Researcher: What surface does this nanobody cover on its target, a YbjN domain-containing protein from a Planctomycetota bacterium?

Target: MDIDTLINDLAREREWNLLYLRDEDSYRITMRTPGDRFQDVYVSFRQDDEGSWVASIWSVVSDADDFDFSDPRELLRFNWRNIYGSLALRGEQVVLLQNQFAEEANWNEVGRAIHSIGLNADSMEKGIYGDRDEN

Starting nanobody: QVQLVESGGGLVQAGGSLRLSCGASGTISVNSVMGWYRQASGKQRELVASILDNVLRHYADSVKGRFTISRDNAKNTVYLQMNSLKPEDTAVYYCKADFWDGANYYEYWGQGTQVTVSS

Structure prediction before any mutation:
């Protein structure tokens, strides 16, 4: 599977801006979202123990310092109920994260996941901060 | 479809307290963000406080330490506890929900409730 070719083709088809981040070995996708907004989605690929490719897909929702912390058990319950990814802490940022298998046979579904994570994170960010685009 | 109905507004003296409620009818996604905005006469509508489920809260600098947002998912209701009210807090307060259902983005607004803080 030629991941670089596949993700470049996907970004071209969906009119996403694509940048490879060599220091992190990840791709940054920038997509247009409702309200003349933009959202960045990050994707990295690795093989599991059986040689299957796994895509890790994440997008920033907030700075960790910006949220008014509540019961951590509520965060776990939120993740159980949420369909599109899970909230996770990545360094100093709260991200929406999804991991899934990535194959040529399901490549369009990888594209749908990237899109859904971006739109969902943008919606959460817009709601949290109002009309400002913080990402 | 989601409908939002605010209550709890009124007239209060400076230094007093009010609690606003916003009841939601219909299905609200767990990933929805609910919040309170306000619009004073002749001014732009501004964000006051927002909450994602019960896990993330954000406040405008002008209300930090005085206002608290909370959410009761069982009652499908979001609250704004407003303490140490000032005349500058006088505005129409609107409830908002931001929601993405996997295909479309939705933005729902309540009709607003008046809060008046007298000197």
């Amino acid at each position: 599977m030629d991941i670089d070719t596949l993700i470049n083709d996907l970004a071209r088809e969906r009119e996403w801006n694509l940048l490879y981040l060599r220091d992190e070995d990840s791709y940054r996708i920038t997509m247009r979202t409702p309200g003349d907004r933009f959202q960045d989605v990050y994707v990295s690929f690795r093989q599991d123990d059986e040689g299957s490719w796994v895509a890790s897909i994440w997008s920033v929702v907030s700075d960790a310092d910006d949220f008014d912390f509540s019961d951590p058990r509520e965060l776990l319950r939120f993740n159980w109920r949420n369909i599109y990814g899970s909230l996770a802490l990545r360094g100093e940022q709260v991200v929406l994260l999804q991991n899934q298998f990535a194959e040529e046979a399901n490549w369009n579904e990888v594209g749908r996941a990237i899109h859904s994570i971006g739109l969902n994170a943008d919606s959460m960010e817009k709601g949290i901060y109002g009309d400002r685009d913080e990402n | 479809q989601v409908q939002l109905v605010e209550s709890g507004g009124g007239l209060v003296q400076a230094g007093g307290s009010l609690r606003l409620s916003c009841g939601a009818s219909g299905t609200i996604s767990v990933n929805s963000v609910m919040g309170w905005y306000r619009q004073a006469s002749g001014k732009q509508r501004e964000l006051v406080a927002s909450i994602l489920d019960n896990v993330l809260r954000h406040y405008a600098d002008s209300v930090k330490g005085r206002f608290t947002i909370s959410r009761d998912n069982a009652k499908n209701t979001v609250y704004l506890q407003m303490n140490s009210l000032k005349p500058e807090d006088t505005a129409v307060y609107y409830c908002k929900a931001d929601f993405w259902d996997g295909a479309n983005y939705y933005e729902y607004w309540g009709q607003g409730t008046q809060v008046t803080v007298s000197s």

Modeller: A mostly helical face, with hydrophobic F78, M124 and I128 flanked by charged E74, R81 and K126. Numbering is sequential along each chain, not an antibody scheme. All structures and binding effects here are computed, and none is measured.

Researcher: The first trial combines N31S, L56A, D98T and W100F. What do the old residues touch?

Modeller: N31 meets target F78 and M124 and hydrogen-bonds to N120. L56 contacts target F67 and I128, D98 forms a salt bridge with target K126, and W100 lies against target Y84, S116, L119 and N120. The variant ranks better and becomes the current lead. S31 now hydrogen-bonds to target N82, A56 keeps F67, T98 gives up the salt bridge, and F100 keeps the tryptophan's partners. Binder R57 also gains a backbone hydrogen bond with target D66. No single edit can take the credit.

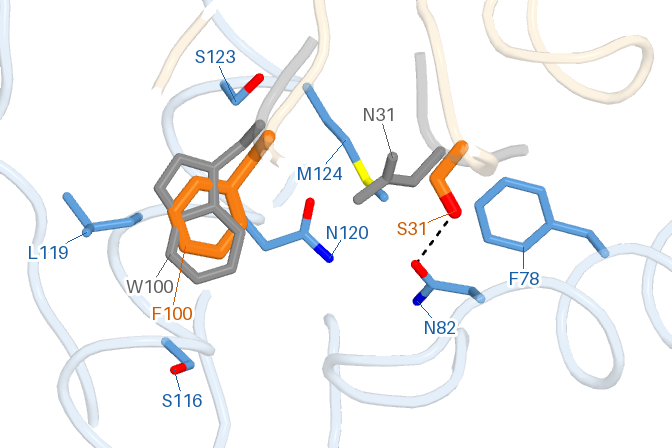
W100F and N31S near target F78, N82, L119 and N120, with old side chains gray, new ones orange and target residues blue. Each close-up shows one of several predicted models, with close polar atoms joined by dashes; only those that persist from model to model count as bonds in the text.

Researcher: What about S50R in CDR2?

Modeller: S50 sits against target I128 and hydrogen-bonds to its backbone. Arginine brings a large predicted loss, with no reliable pose. It is probably too long for this close approach.

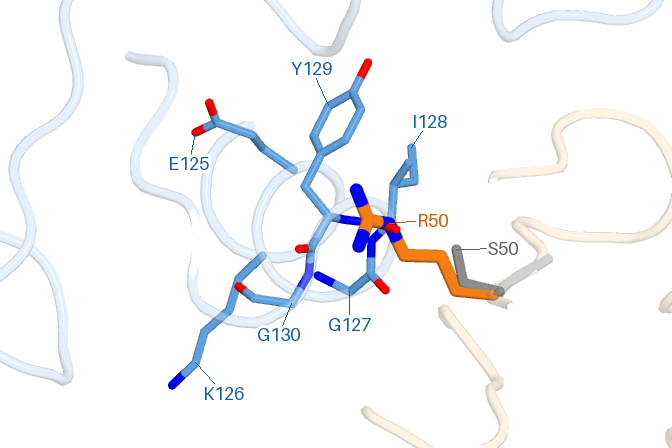
S50R laid onto the earlier pose, near target G127, I128 and Y129.

Researcher: And V55Y, further along that loop?

Modeller: V55 nestles among target F67, E74, L75 and F78, with a backbone hydrogen bond to D68. Computed binding goes down sharply. Tyrosine reaches target D71 but loses both phenylalanines, and binder L47, S50 and L52 lose hydrophobic contacts. The bulky ring seems to displace the loop.

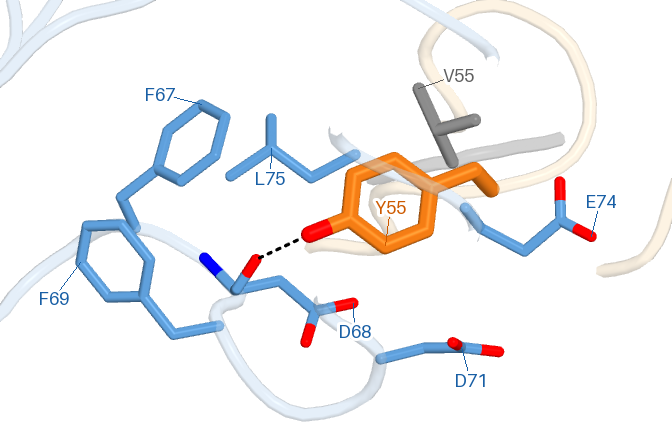
V55Y near target F67, D68, D71 and L75, with the old binder laid onto the new pose.

Researcher: How does D101L in CDR3 fare?

Modeller: D101 makes a backbone hydrogen bond to target Y84. The edit ranks far worse. Leucine finds no lasting partner, and binder F100 also loses Y84, so aspartate may help shape the loop.

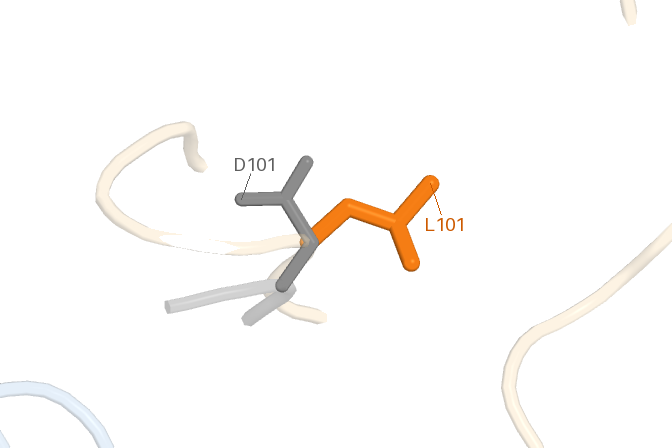
D101L, with no target residue close enough to draw.

Researcher: What if S31N restores the starting asparagine?

Modeller: S31 touches target F78 and hydrogen-bonds to N82. Computed binding is essentially unchanged, and the current lead stays. Asparagine makes the same contacts, which suggests that the earlier gain owes little to N31S.

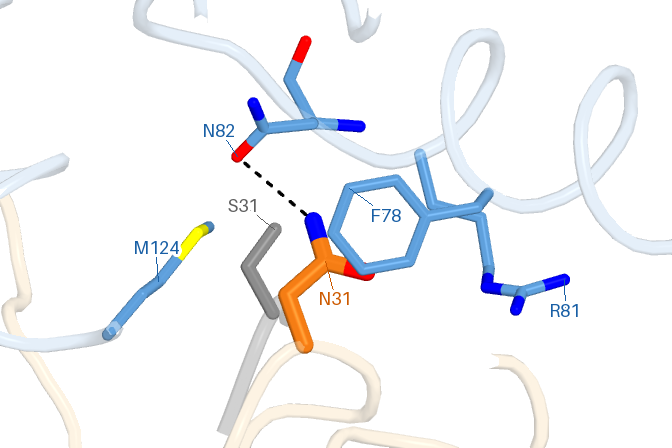
S31N beside target F78, R81, N82 and M124.

Researcher: What does V33K do in CDR1?

Modeller: V33 rests on target M124, G127 and I128. The predicted loss is large, and the binder has no dependable placement. Lysine would probably bury a charge on a nonpolar patch, close to target K126.

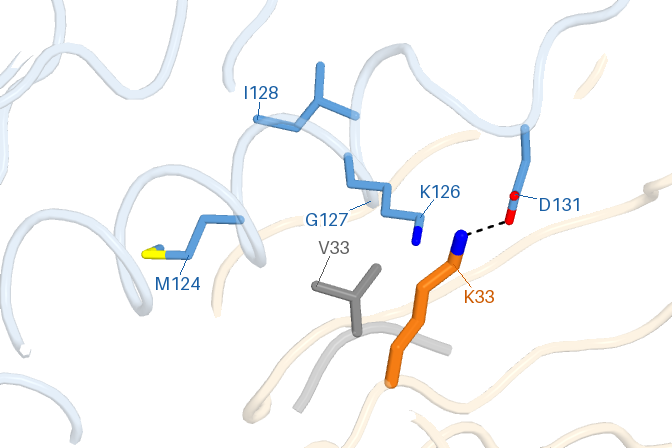
V33K near target M124, K126, G127 and I128.

Researcher: And V55E?

Modeller: It replaces the valine among target F67, E74, L75 and F78, and ranks far worse. The pose is uncertain, but a carboxylate would plausibly suit neither the hydrophobic residues nor acidic E74.

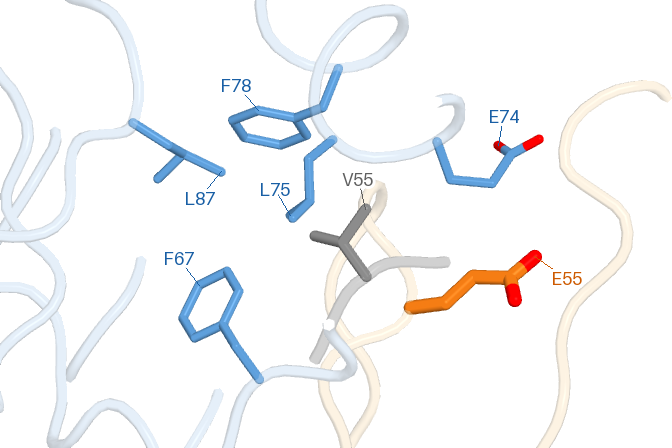
V55E laid onto the earlier pose, near target F67, E74, L75 and F78.

Researcher: What happens with V30Q, V55M, Y105K and E107N together?

Modeller: V30 touches target R81, V55 fills its hydrophobic niche, Y105 contacts target P34, S123 and K126, and E107 forms a salt bridge with that lysine. Computed binding drops steeply, with no trustworthy pose. Trading an acid away and adding a base near K126 could hurt, but the edits cannot be separated.

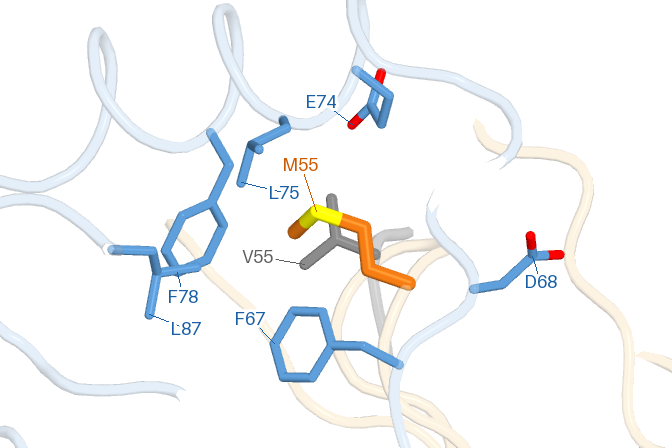
V55M near target F67, E74, L75 and F78.

Researcher: How about Y105W alone?

Modeller: Tyrosine lies against target P34, S123 and K126. Tryptophan gives a predicted gain, and this variant becomes the current lead. It keeps those partners, adds target R37 and L119, and hydrogen-bonds to D122. The broader ring probably covers this surface better while offering its NH to the acid.

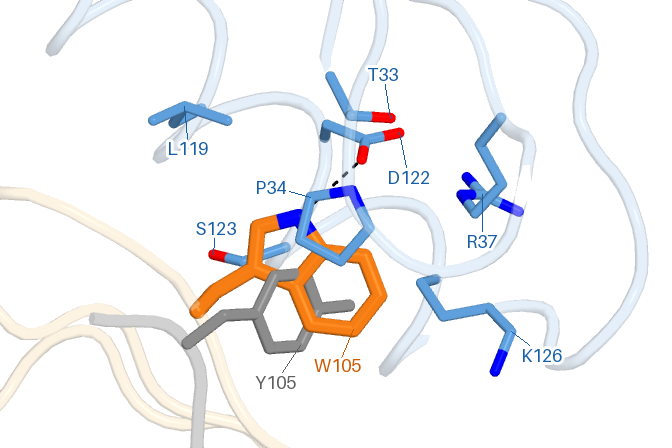
Y105W among target P34, R37, L119, D122, S123 and K126.

Researcher: And returning to tryptophan with F100W?

Modeller: F100 contacts target Y84, S116, L119 and N120. The reversal ranks worse. W100 keeps those partners, but binder W105 loses target R37, L119 and the hydrogen bond to D122. Two large rings may compete for room around L119.

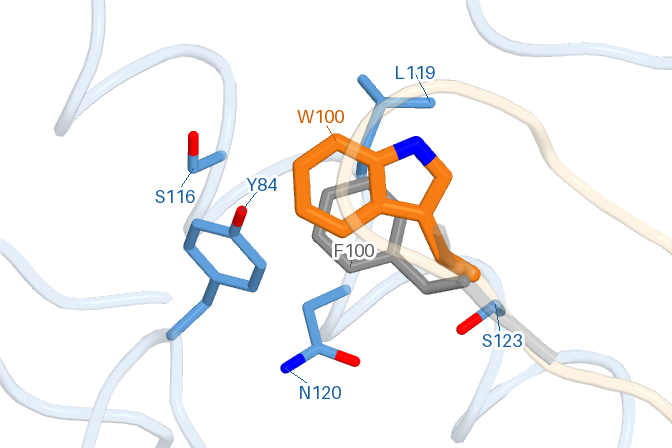
F100W near target Y84, S116, L119 and N120.

Researcher: What comes of combining S31P, V33A, F100I and W105D?

Modeller: In the current lead, S31 only grazes the area around target F78, V33 covers target M124, G127 and I128, and F100 and W105 flank target L119. The set brings a large predicted loss and no credible pose. Removing so much hydrophobic surface is a likely cause, though no one edit can be blamed.

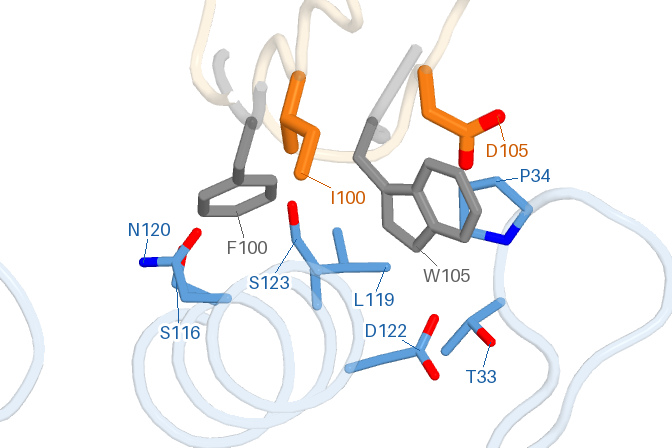
W105D and F100I near target P34, L119, D122 and S123.

Researcher: Does A103P change anything?

Modeller: A103 just brushes target H115 and L119. The variant ranks about level and is not kept. Proline still skims L119, so this peripheral position seems to tolerate a rigid residue.

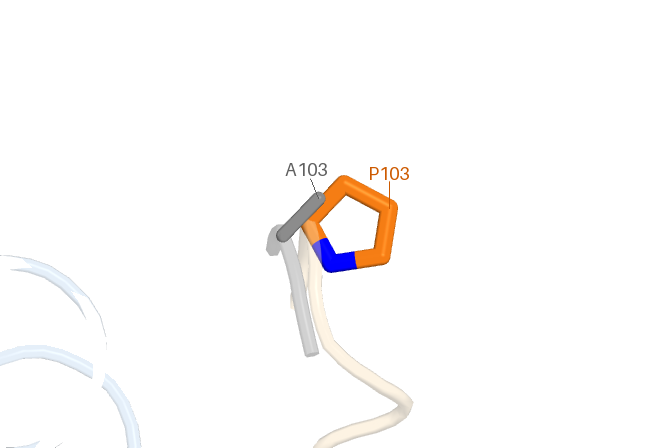
A103P, with no target residue close enough to draw.

Researcher: What about F100E?

Modeller: The phenylalanine spans target Y84, S116, L119 and N120. With glutamate, computed binding goes far down. It touches only target N120 and S123, probably because a charged group cannot replace a ring against Y84 and L119.

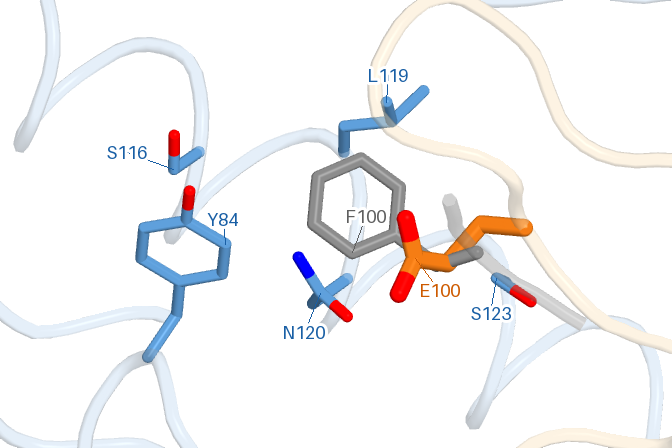
F100E near target Y84, L119, N120 and S123.

Researcher: And S31I, D53W, D101S and A103V as a set?

Modeller: D53 touches target F78 and forms a salt bridge with R81, while S31, D101 and A103 make only glancing contacts. The set ranks far worse. W53 lies against F78 and R81 without the charge pairing, I31 and S101 have no steady partner, and V103 remains peripheral. Binder W105 loses target L119 and its hydrogen bond to D122. The missing salt bridge is one suspect among several.

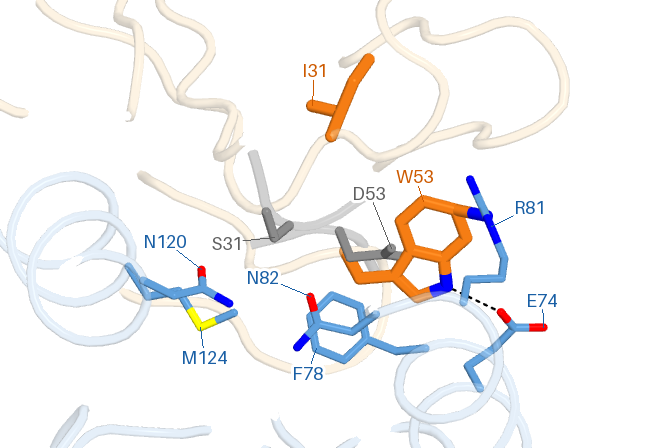
D53W and S31I near target F78, R81, N82 and M124.

Researcher: How does F100I do by itself?

Modeller: It removes the ring lying against target Y84, S116, L119 and N120, for a plain predicted loss. Isoleucine keeps only L119, and binder W105 again loses L119 and its bond to D122. Hydrophobicity alone seems insufficient here: shape matters too.

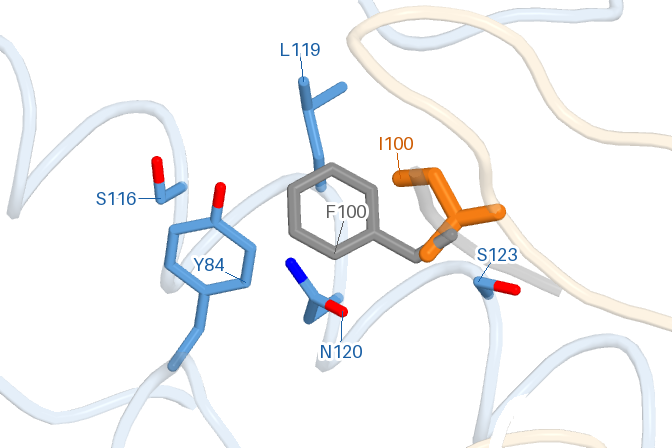
F100I near target Y84, S116, L119 and N120.

Researcher: And F99I next door?

Modeller: F99 has no persistent contact with the target. Computed binding goes up, making this the current lead. Isoleucine has no such contact either, so the contacts do not explain the gain.

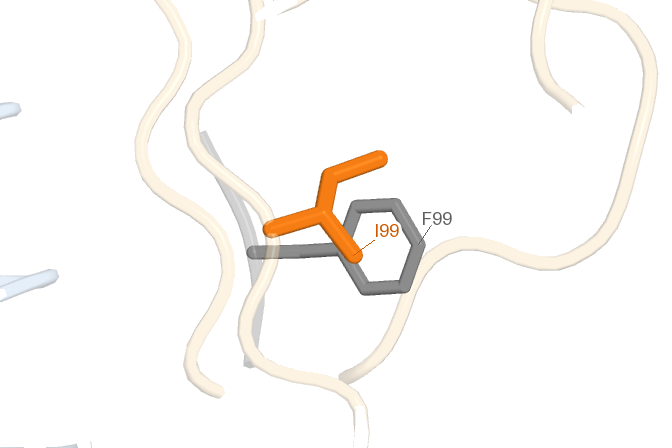
F99I, with no target residue close enough to draw.

Researcher: Which design is best overall?

Modeller: That one, carrying N31S, L56A, D98T, F99I, W100F and Y105W. It ranks far better than the start, and its interface is predicted with confidence.

Final nanobody: QVQLVESGGGLVQAGGSLRLSCGASGTISVSSVMGWYRQASGKQRELVASILDNVARHYADSVKGRFTISRDNAKNTVYLQMNSLKPEDTAVYYCKATIFDGANWYEYWGQGTQVTVSS

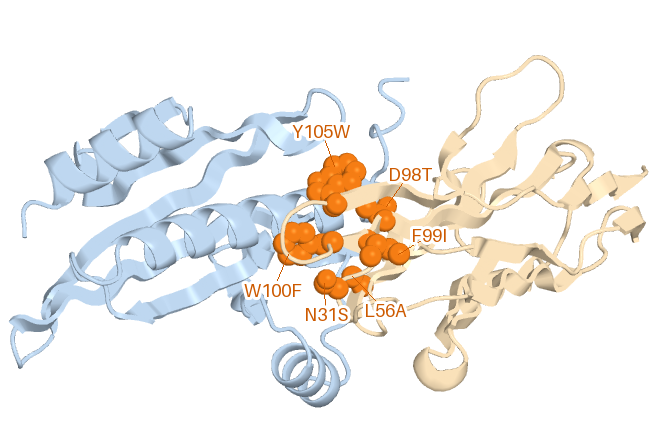
The whole final complex, with the target pale blue, the binder pale orange and side chains that differ from the start as orange spheres.

Researcher: So what does this target want from a binder?

Modeller: The predictions favor compact hydrophobic residues on its nonpolar patches: binder V33 against target M124, G127 and I128, and binder V55, supported by L52, around target F67, L75 and F78. Binder position 50 appears to need something small, such as serine, that can hydrogen-bond to the target's I128 backbone.

In CDR3 they favor matched aromatics, with phenylalanine at 100 against target Y84 and L119, and tryptophan at 105 reaching from target P34 to D122. They also prefer isoleucine to phenylalanine at 99, and aspartate to leucine at 101. Binder D53 and E107 pair with target R81 and K126, although neither is tested alone. Positions 31 and 103 allow some variation.

What the predictions disfavor is bulk at 55, arginine at 50, either tryptophan or isoleucine at 100, and charge on the hydrophobic patches at 33, 55 and 100.